# Mutational analysis of a minibinder against a Stackebrandtia methyltransferase

The target was the methylated-DNA--protein-cysteine methyltransferase from Stackebrandtia.

Target sequence: MASVNVNTPIGPLWFAASEVGLRRVSFGEGEVVAGSVGARELLGVVRGQLEEYFGGGRRVFEVPLDWGLSEGWALEVRRVLWEKVGYGDTVSYGELAALAGRPDGARAVGGIMAGNPIPVVVPCHRVIAADGGIGGFAGSGGTQVETKRRLLTMEGAMPPTLFDL

Starting binder sequence: MTEEERLVRELQAEYRAFAENPARTFDEARERLRAIVGAYAPELIAALDDKFADFEGLGDQDQRNVFENAARDPGSGLTQAILAALRRQQ

In silico complex, binder last:
Amino acid sequence: MASVNVNTPIGPLWFAASEVGLRRVSFGEGEVVAGSVGARELLGVVRGQLEEYFGGGRRVFEVPLDWGLSEGWALEVRRVLWEKVGYGDTVSYGELAALAGRPDGARAVGGIMAGNPIPVVVPCHRVIAADGGIGGFAGSGGTQVETKRRLLTMEGAMPPTLFDL
Amino acid sequence: MTEEERLVRELQAEYRAFAENPARTFDEARERLRAIVGAYAPELIAALDDKFADFEGLGDQDQRNVFENAARDPGSGLTQAILAALRRQQ
Repeated sequence: MASVNVNTPIGPLWFAASEVGLRRVSFGEGEVVAGSVGARELLGVVRGQLEEYFGGGRRVFEVPLDWGLSEGWALEVRRVLWEKVGYGDTVSYGELAALAGRPDGARAVGGIMAGNPIPVVVPCHRVIAADGGIGGFAGSGGTQVETKRRLLTMEGAMPPTLFDL
Repeated sequence: MTEEERLVRELQAEYRAFAENPARTFDEARERLRAIVGAYAPELIAALDDKFADFEGLGDQDQRNVFENAARDPGSGLTQAILAALRRQQ
């Protein structure tokens, strides 16, 4: 495992990769680990793509993911989210549950989003309430409601506030 | 330090303790978090238990992911929900 801290417009992010792929993203800072050459090279690619994403030049991440921290139906939900809900789009908790094969699983999807090990890249911030609201406290990867709103605004999925201007 | 700041520090410490110790179970973490919140606002225990129900159906790895995310993110959704509930009692 290798890890690095990166300053972004939404604050510092910590991200970690194995030789398989990007394994964890966290909001805030974490311990920096040099790791293997393969893991460091993957982190370099991920860092470059994240910089392009926050700079407005990238809408699709093309990095391998290490799904080793996802299991069972949570893995299915996160894969469906990653594959089907693109930049600038949103999905409701209920819609995502249905797409992942359990139409009455909306509450469970909330918990699954709170436990997302790879926020931003696996786009839990794009999962919102059916009425168009940001959703509950469980948010994408444990992110504050404000961070989720900022990501959605940056992607054009939500209008800016006066604070954004 | 304010009461809210102390509560946040206590919650963050418990999230880290669970995330860093594979021998701790979700039930133990839940009970410790209930004790922390109960010391500040015992009337919130029912609401806290309802929020933990969101996580009871998850597998062990996903339960650990929730607390790992909460430990690393001071603005975590779980912490913010607890703080919002405390503020509503004001």

All structures and effects on binding described here were predicted by computation, and none was measured experimentally.

## 1. Binder positions 58 and 77

The first variant combined L to Y at position 58 with G to T at position 77, and ranked worse than the starting design. In the loop before binder helix 4, tyrosine lay against target G111, as leucine had. In helix 5, glycine had shared a backbone hydrogen bond with target G142, whereas threonine only grazed target F137, S140 and Q144. Losing that bond may have been the cost. The starting sequence remained the working design.

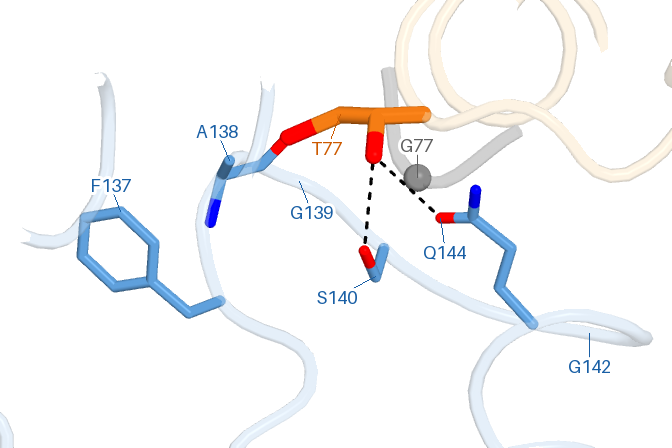
G to T at position 77 near target F137, S140, G142 and Q144, with the old side chain gray, the new one orange and target residues blue. Dashes in these pictures mark polar contacts in a single prediction; only those that persist from model to model count as bonds in the text.

## 2. Binder positions 58 and 72

When L to Y at position 58 was paired with R to L at position 72, predicted affinity rose. Tyrosine now covered target A114 as well as G111. Leucine, in helix 4, kept arginine's packing against target W14 and S26 and added G30, plausibly because a compact hydrophobic side chain suited the surface beside the tryptophan. The binder shifted, losing the salt bridge from its D54 to target R107 and the hydrogen bonds from its N69 to target A114 and N116. Neither mutation could be credited alone, and both entered the working design.

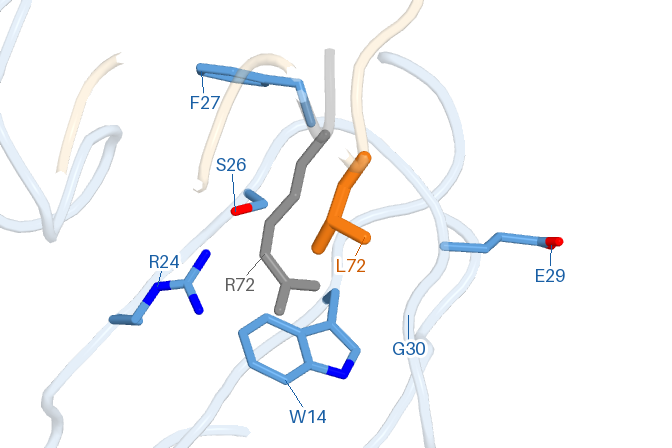
R to L at position 72, with target W14, S26 and G30.

## 3. Binder positions 12 and 55

Mutating Q to R at position 12 and F to Y at position 55 left predicted affinity essentially unchanged. These sites, in helices 1 and 3, made no persistent contact with the target before or after, consistent with the neutral result. The variant was not retained.

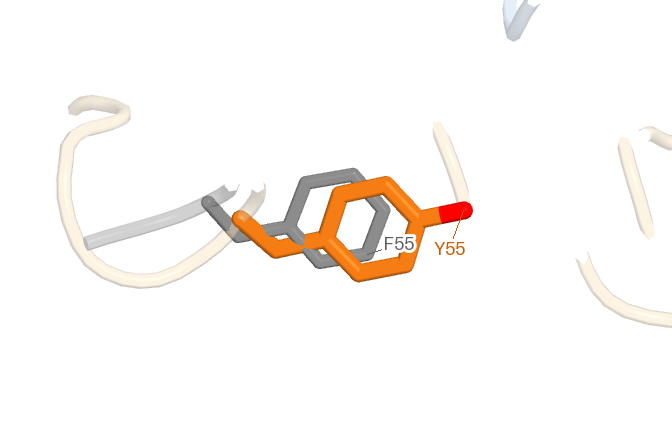
F to Y at position 55, with no target residue near enough to be drawn.

## 4. Binder positions 53, 55 and 77

The combination of A to R at position 53, F to Y at position 55 and G to T at position 77 was computed to be favorable. Neither helix 3 site, 53 or 55, engaged the target. Where glycine had only skimmed a target loop, threonine hydrogen-bonded to the backbone of target G141 and packed against G142, while binder D73 gained a hydrogen bond to target T143. This closer fit probably explained the gain, although variant 1 suggested that threonine's value depended on the surrounding pose. All three mutations joined the working design.

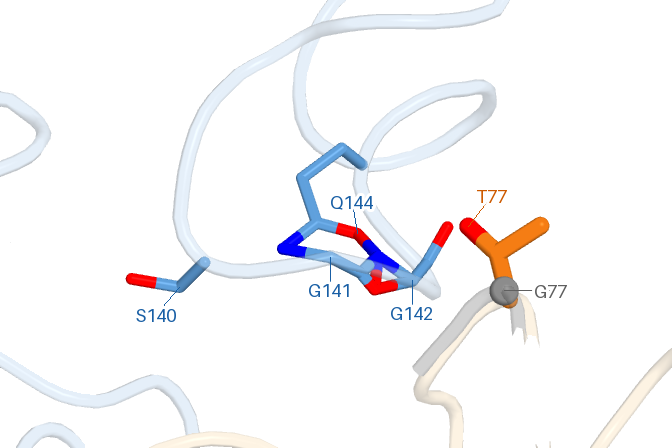
G to T at position 77, with target S140, G141, G142 and Q144.

## 5. Binder positions 58 and 72

Predicted affinity fell with Y to F at position 58 and L to P at position 72. Phenylalanine kept target G111 but lost A114. Proline gave up leucine's packing, including that against target W14, and merely brushed target S26 through E29. Lacking an amide hydrogen, it may also have disturbed helix 4, where binder E68 and N69 lost hydrogen bonds to target R24 and S26, although N69 gained one to target A114. Both mutations were discarded.

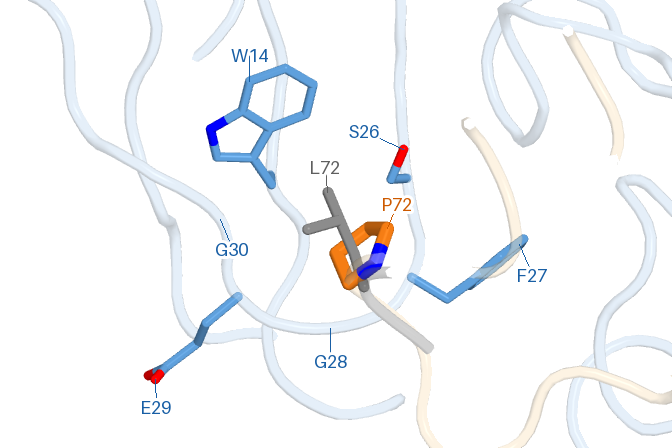
L to P at position 72, with target W14 and S26 through G30.

## 6. Binder positions 68, 69 and 72

A variant carrying E to R at position 68, N to E at position 69 and L to Y at position 72 ranked far worse and was dropped. In the working design, binder E68 formed a salt bridge with target R24, binder N69 hydrogen-bonded to target S26 and S140, and binder L72 lay against target W14. The variant could not be placed reliably, so its contacts were unknown. Charge reversal opposite target R24 was one plausible cause.

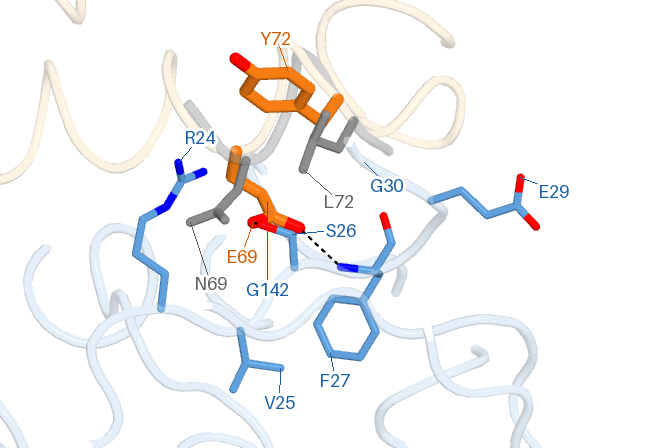
N to E at position 69 and L to Y at position 72, with target R24, S26, F27 and G30.

## 7. Binder positions 58, 68 and 72

Together, Y to L at position 58, E to A at position 68 and L to R at position 72 were expected to reduce affinity greatly. Leucine lost target A114, alanine could not replace the salt bridge to target R24, and arginine hydrogen-bonded to target S26 but left E29 and G30. The binder moved, bringing its D50 into a salt bridge with target R107 and its A47 against target F137. These gains apparently did not offset the losses, and the working design stood.

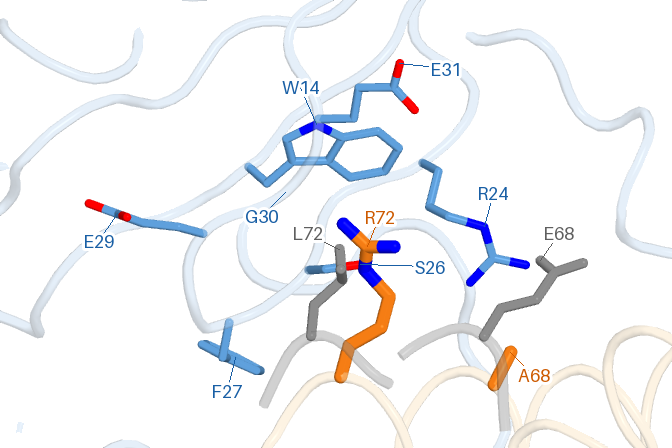
L to R at position 72 and E to A at position 68, with target W14, R24 and S26.

## 8. Binder positions 58 and 61

With Y to F at position 58 and Q to D at position 61, predicted affinity fell sharply. Binder Q61, in helix 4, had rested against target L69 and E71. No dependable pose emerged for the variant, but a shorter, negatively charged aspartate could have lost that packing and repelled target E71. Removing the tyrosine hydroxyl may have contributed as well. Neither mutation was kept.

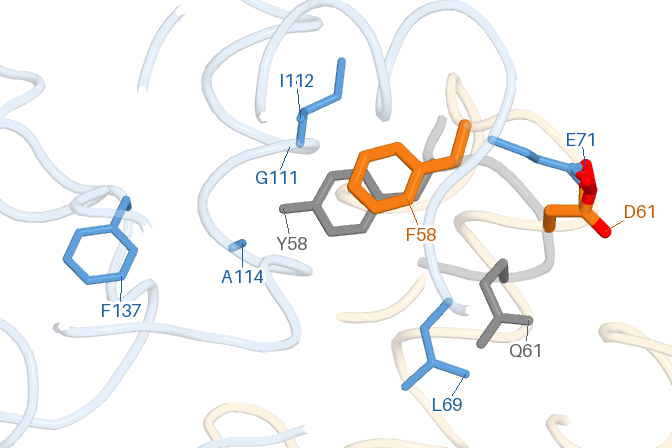
Y to F at position 58 and Q to D at position 61, with target L69, E71, G111 and A114.

## 9. Binder positions 41, 72 and 77

Introducing A to S at position 41, L to P at position 72 and T to P at position 77 was computed to be strongly unfavorable. Loop position 41 had no lasting target contact in either form. Binder P72 retained target S26 and E29 but lost W14 and G30, while binder P77, unable to donate a hydrogen bond, lost the link to target G141. Both prolines sat in helices and may have strained them. The variant was set aside.

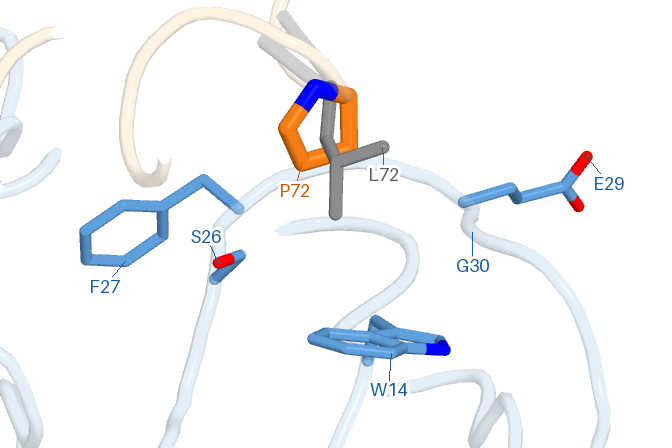
L to P at position 72, with target W14, S26, E29 and G30.

## 10. Binder positions 72 and 77

Two reversions, L to R at position 72 and T to G at position 77, ranked far worse and were not adopted. Arginine still lay against target W14 and S26, but lost E29 and G30 and brought its positive charge close to target R24. Glycine kept only a glancing contact with target G141. Binder Y58, D62 and E68 also lost contacts, suggesting that the interface had loosened well beyond the mutated sites.

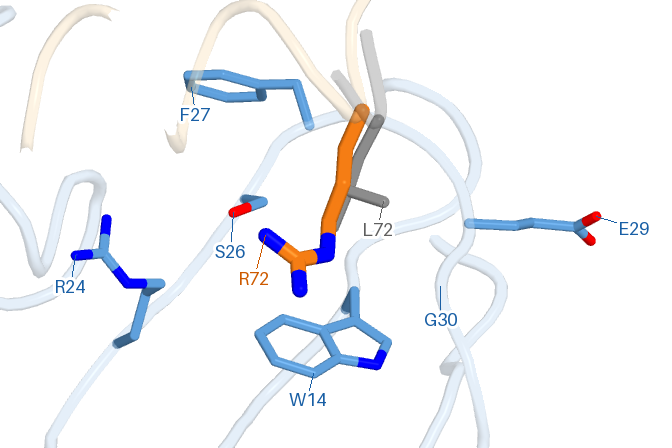
L to R at position 72, with target W14, R24, S26 and G30.

## 11. Binder positions 75 and 76

Changing G to L at position 75 and S to Y at position 76 was expected to reduce affinity substantially. The two small loop residues had lightly touched target G142 and T143. The variant had no trustworthy pose, so the cause was uncertain: bulky side chains may have crowded the target loop, or the binder loop may have needed glycine's flexibility. The working design was unchanged.

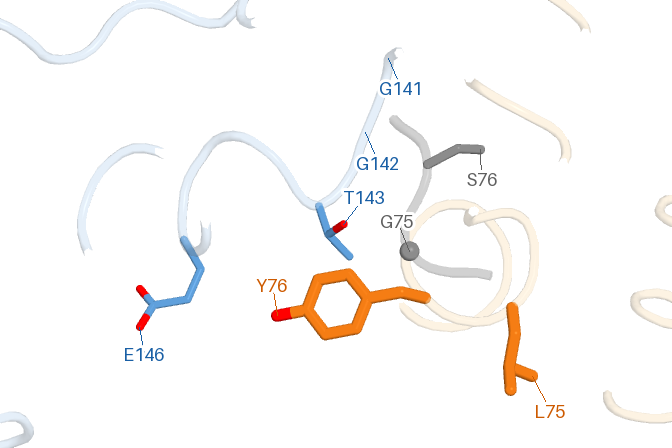
G to L at position 75 and S to Y at position 76, overlaid on the earlier design's pose near target G141, G142 and T143.

## 12. Binder positions 29 and 54

The pairing of A to V at position 29 with D to L at position 54 ranked better. Position 29, in helix 2, had no sustained target contact with either side chain. In helix 3, aspartate had by this stage regained its salt bridge with target R107, and leucine removed it without forming a stable replacement. The contacts therefore did not explain the improvement. Both mutations were carried into the working design.

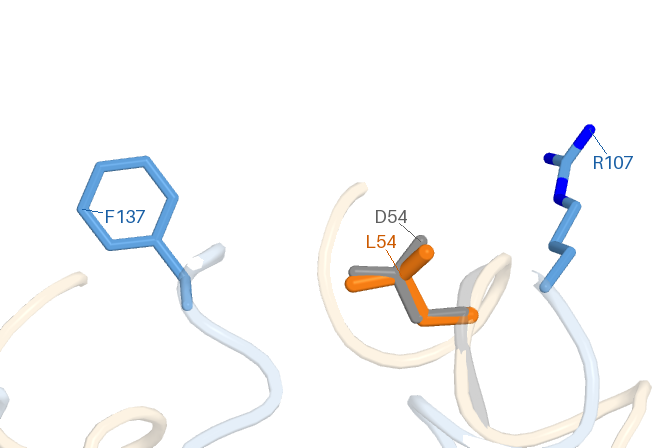
D to L at position 54, with target R107 and F137.

## 13. Binder positions 73 and 77

After D to N at position 73 and T to D at position 77, predicted affinity fell steeply. Binder loop residue D73 had packed against target F27 and hydrogen-bonded to T143; asparagine instead bonded to target S26 and the F27 backbone. Binder T77 had held target G142 through a backbone bond and rested on T143, whereas aspartate scarcely reached target S140. The pose shifted, and binder N65 lost its hold on target G115. Release of the target loop around T143 probably contributed, and the variant was rejected.

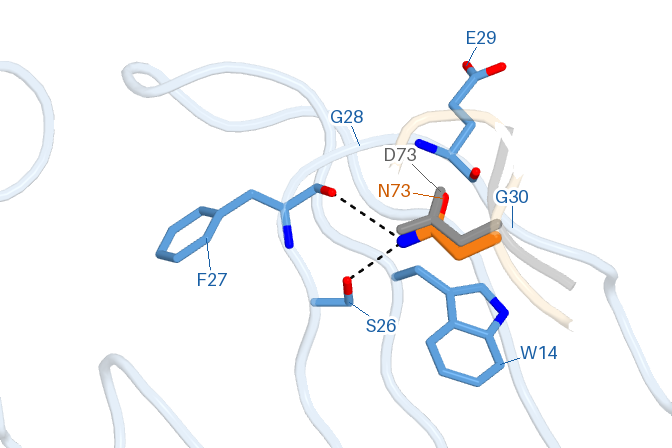
D to N at position 73 near target S26, F27 and G30, with the old binder overlaid on the new pose.

## 14. Binder positions 61 and 72

Two aromatic mutations, Q to F at position 61 and L to Y at position 72, were computed to be highly unfavorable and were abandoned. Glutamine had fitted against target L69 and E71, and leucine against target W14, S26, E29 and G30. No reliable complex was obtained. Rigid rings may have fitted these sites poorly, but as in variant 6, the effect of binder Y72 was not isolated.

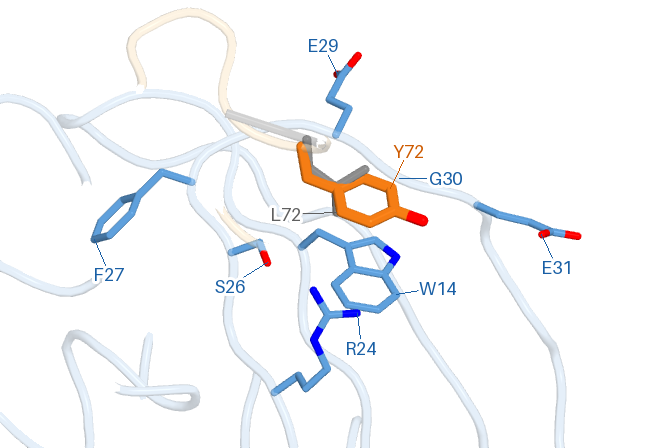
L to Y at position 72, overlaid on the earlier design's pose near target W14, S26, E29 and G30.

## 15. Binder positions 51, 61 and 77

The variant with K to M at position 51, Q to L at position 61 and T to E at position 77 ranked far worse. Methionine, in helix 3, lost only a marginal contact with target F137, and leucine preserved glutamine's packing while adding target S70. Glutamate lay against target Q144 in place of G142 and T143, and binder N69 and D73 lost their hydrogen bonds to target G141 and T143. Disruption along this loop seemingly outweighed new contacts elsewhere. None of the mutations was retained.

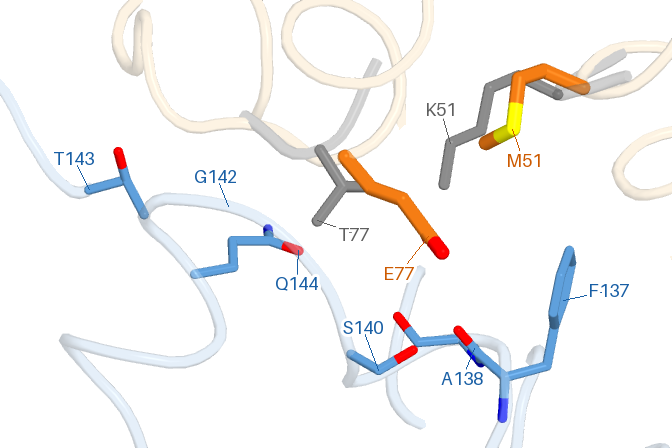
T to E at position 77 and K to M at position 51, with target F137, G142, T143 and Q144.

## 16. Binder positions 68 and 69

Combining E to I at position 68 with N to Q at position 69 was expected to reduce affinity markedly. Binder E68 had paired with target R24, and binder N69 now hydrogen-bonded to the backbone of target N116 and G141. The variant's placement was too uncertain to assign contacts. Isoleucine could not have supplied a salt bridge, however, and glutamine's extra methylene may have displaced its amide. The working design was kept.

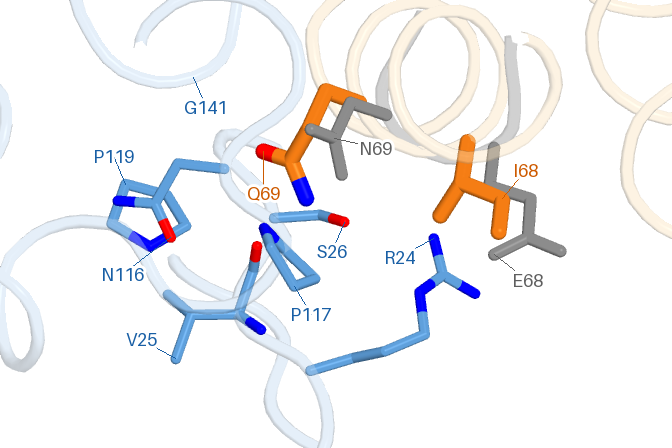
E to I at position 68 and N to Q at position 69, overlaid on the earlier design's pose near target R24, N116 and G141.

## 17. Binder positions 69 and 72

On mutating N to W at position 69 and L to R at position 72, predicted affinity fell by a wide margin. Tryptophan kept a hydrogen bond to target N116 and packed against F27 and P119, but lost the bond to target G141. Binder D73 lost target F27 and T143, perhaps displaced by the large ring. Arginine again lacked leucine's contacts with target E29 and G30. The variant was not carried forward.

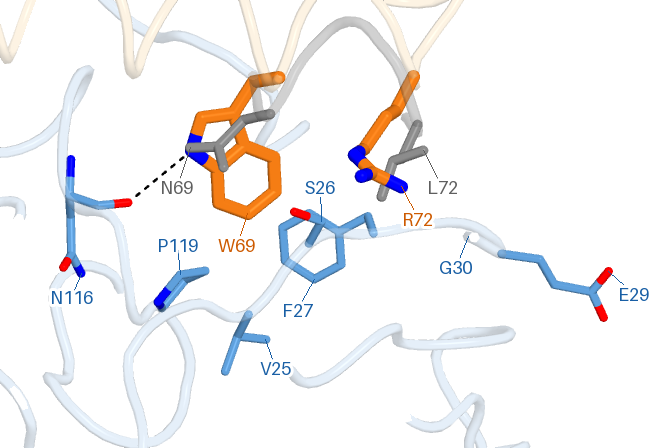
N to W at position 69 and L to R at position 72, with target S26, F27, N116 and P119.

## 18. Binder positions 58 and 62

Y to I at position 58, together with D to Y at position 62, was computed to be very unfavorable. Binder Y58 had covered target G111 and A114, while binder D62, in helix 4, formed a salt bridge with target R78 and lay against G115. Without a credible pose, the cause could only be inferred: tyrosine at position 62 removed the complementary charge and may have been too large, and isoleucine offered no flat ring. Both mutations were dropped.

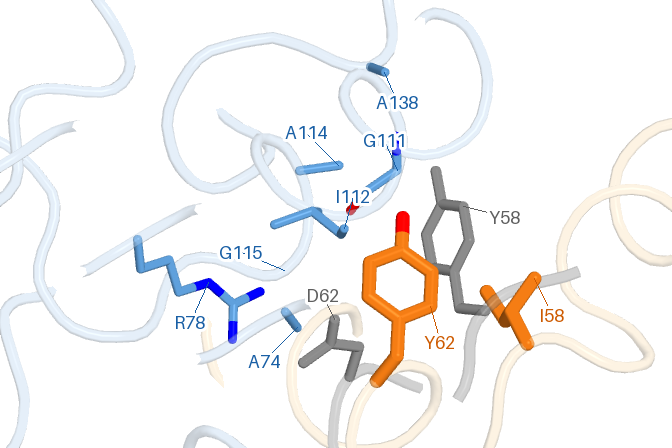
Y to I at position 58 and D to Y at position 62, overlaid on the earlier design's pose near target R78, G111, A114 and G115.

## The final design and the target's predicted preferences

Variant 12 was the best design overall and ranked far better than the start. Its confidently predicted complex carried the new binder residues V29, R53, L54, Y55, Y58, L72 and T77.

Final binder sequence: MTEEERLVRELQAEYRAFAENPARTFDEVRERLRAIVGAYAPELIAALDDKFRLYEGYGDQDQRNVFENAALDPGSTLTQAILAALRRQQ

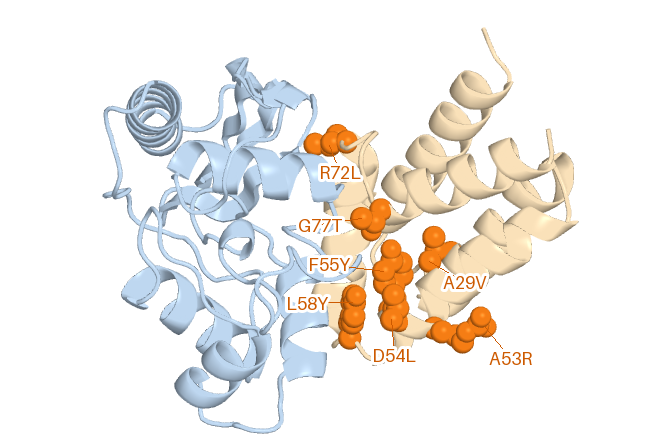
The final complex, with the target pale blue, the binder pale orange and side chains that differ from the start as orange spheres.

The modelled interface rested on binder helix 4, its flanking loops and the start of helix 5. Because mutations always came in groups, individual preferences remained inferences. The predictions favored tyrosine at position 58 over the small target residues G111 and A114, a neutral glutamine at 61 beside target L69 and E71, and leucine at 72 against target W14. They also favored keeping acidic side chains at 62 and 68, opposite target R78 and R24, and short amides at 65 and 69 to bond with the target backbone, although position 65 was never varied. Binder D73, G75 and T77 held target residues G142 through Q144, a loop that appeared to suit small or short polar partners.

A salt bridge to target R107 appeared dispensable. The predictions argued against proline at binder positions 72 and 77, arginine or tyrosine at 72, acidic residues at 61 or 77, added bulk at 62, 69, 75 and 76, and loss of the negative charges at 62, 68 and 73.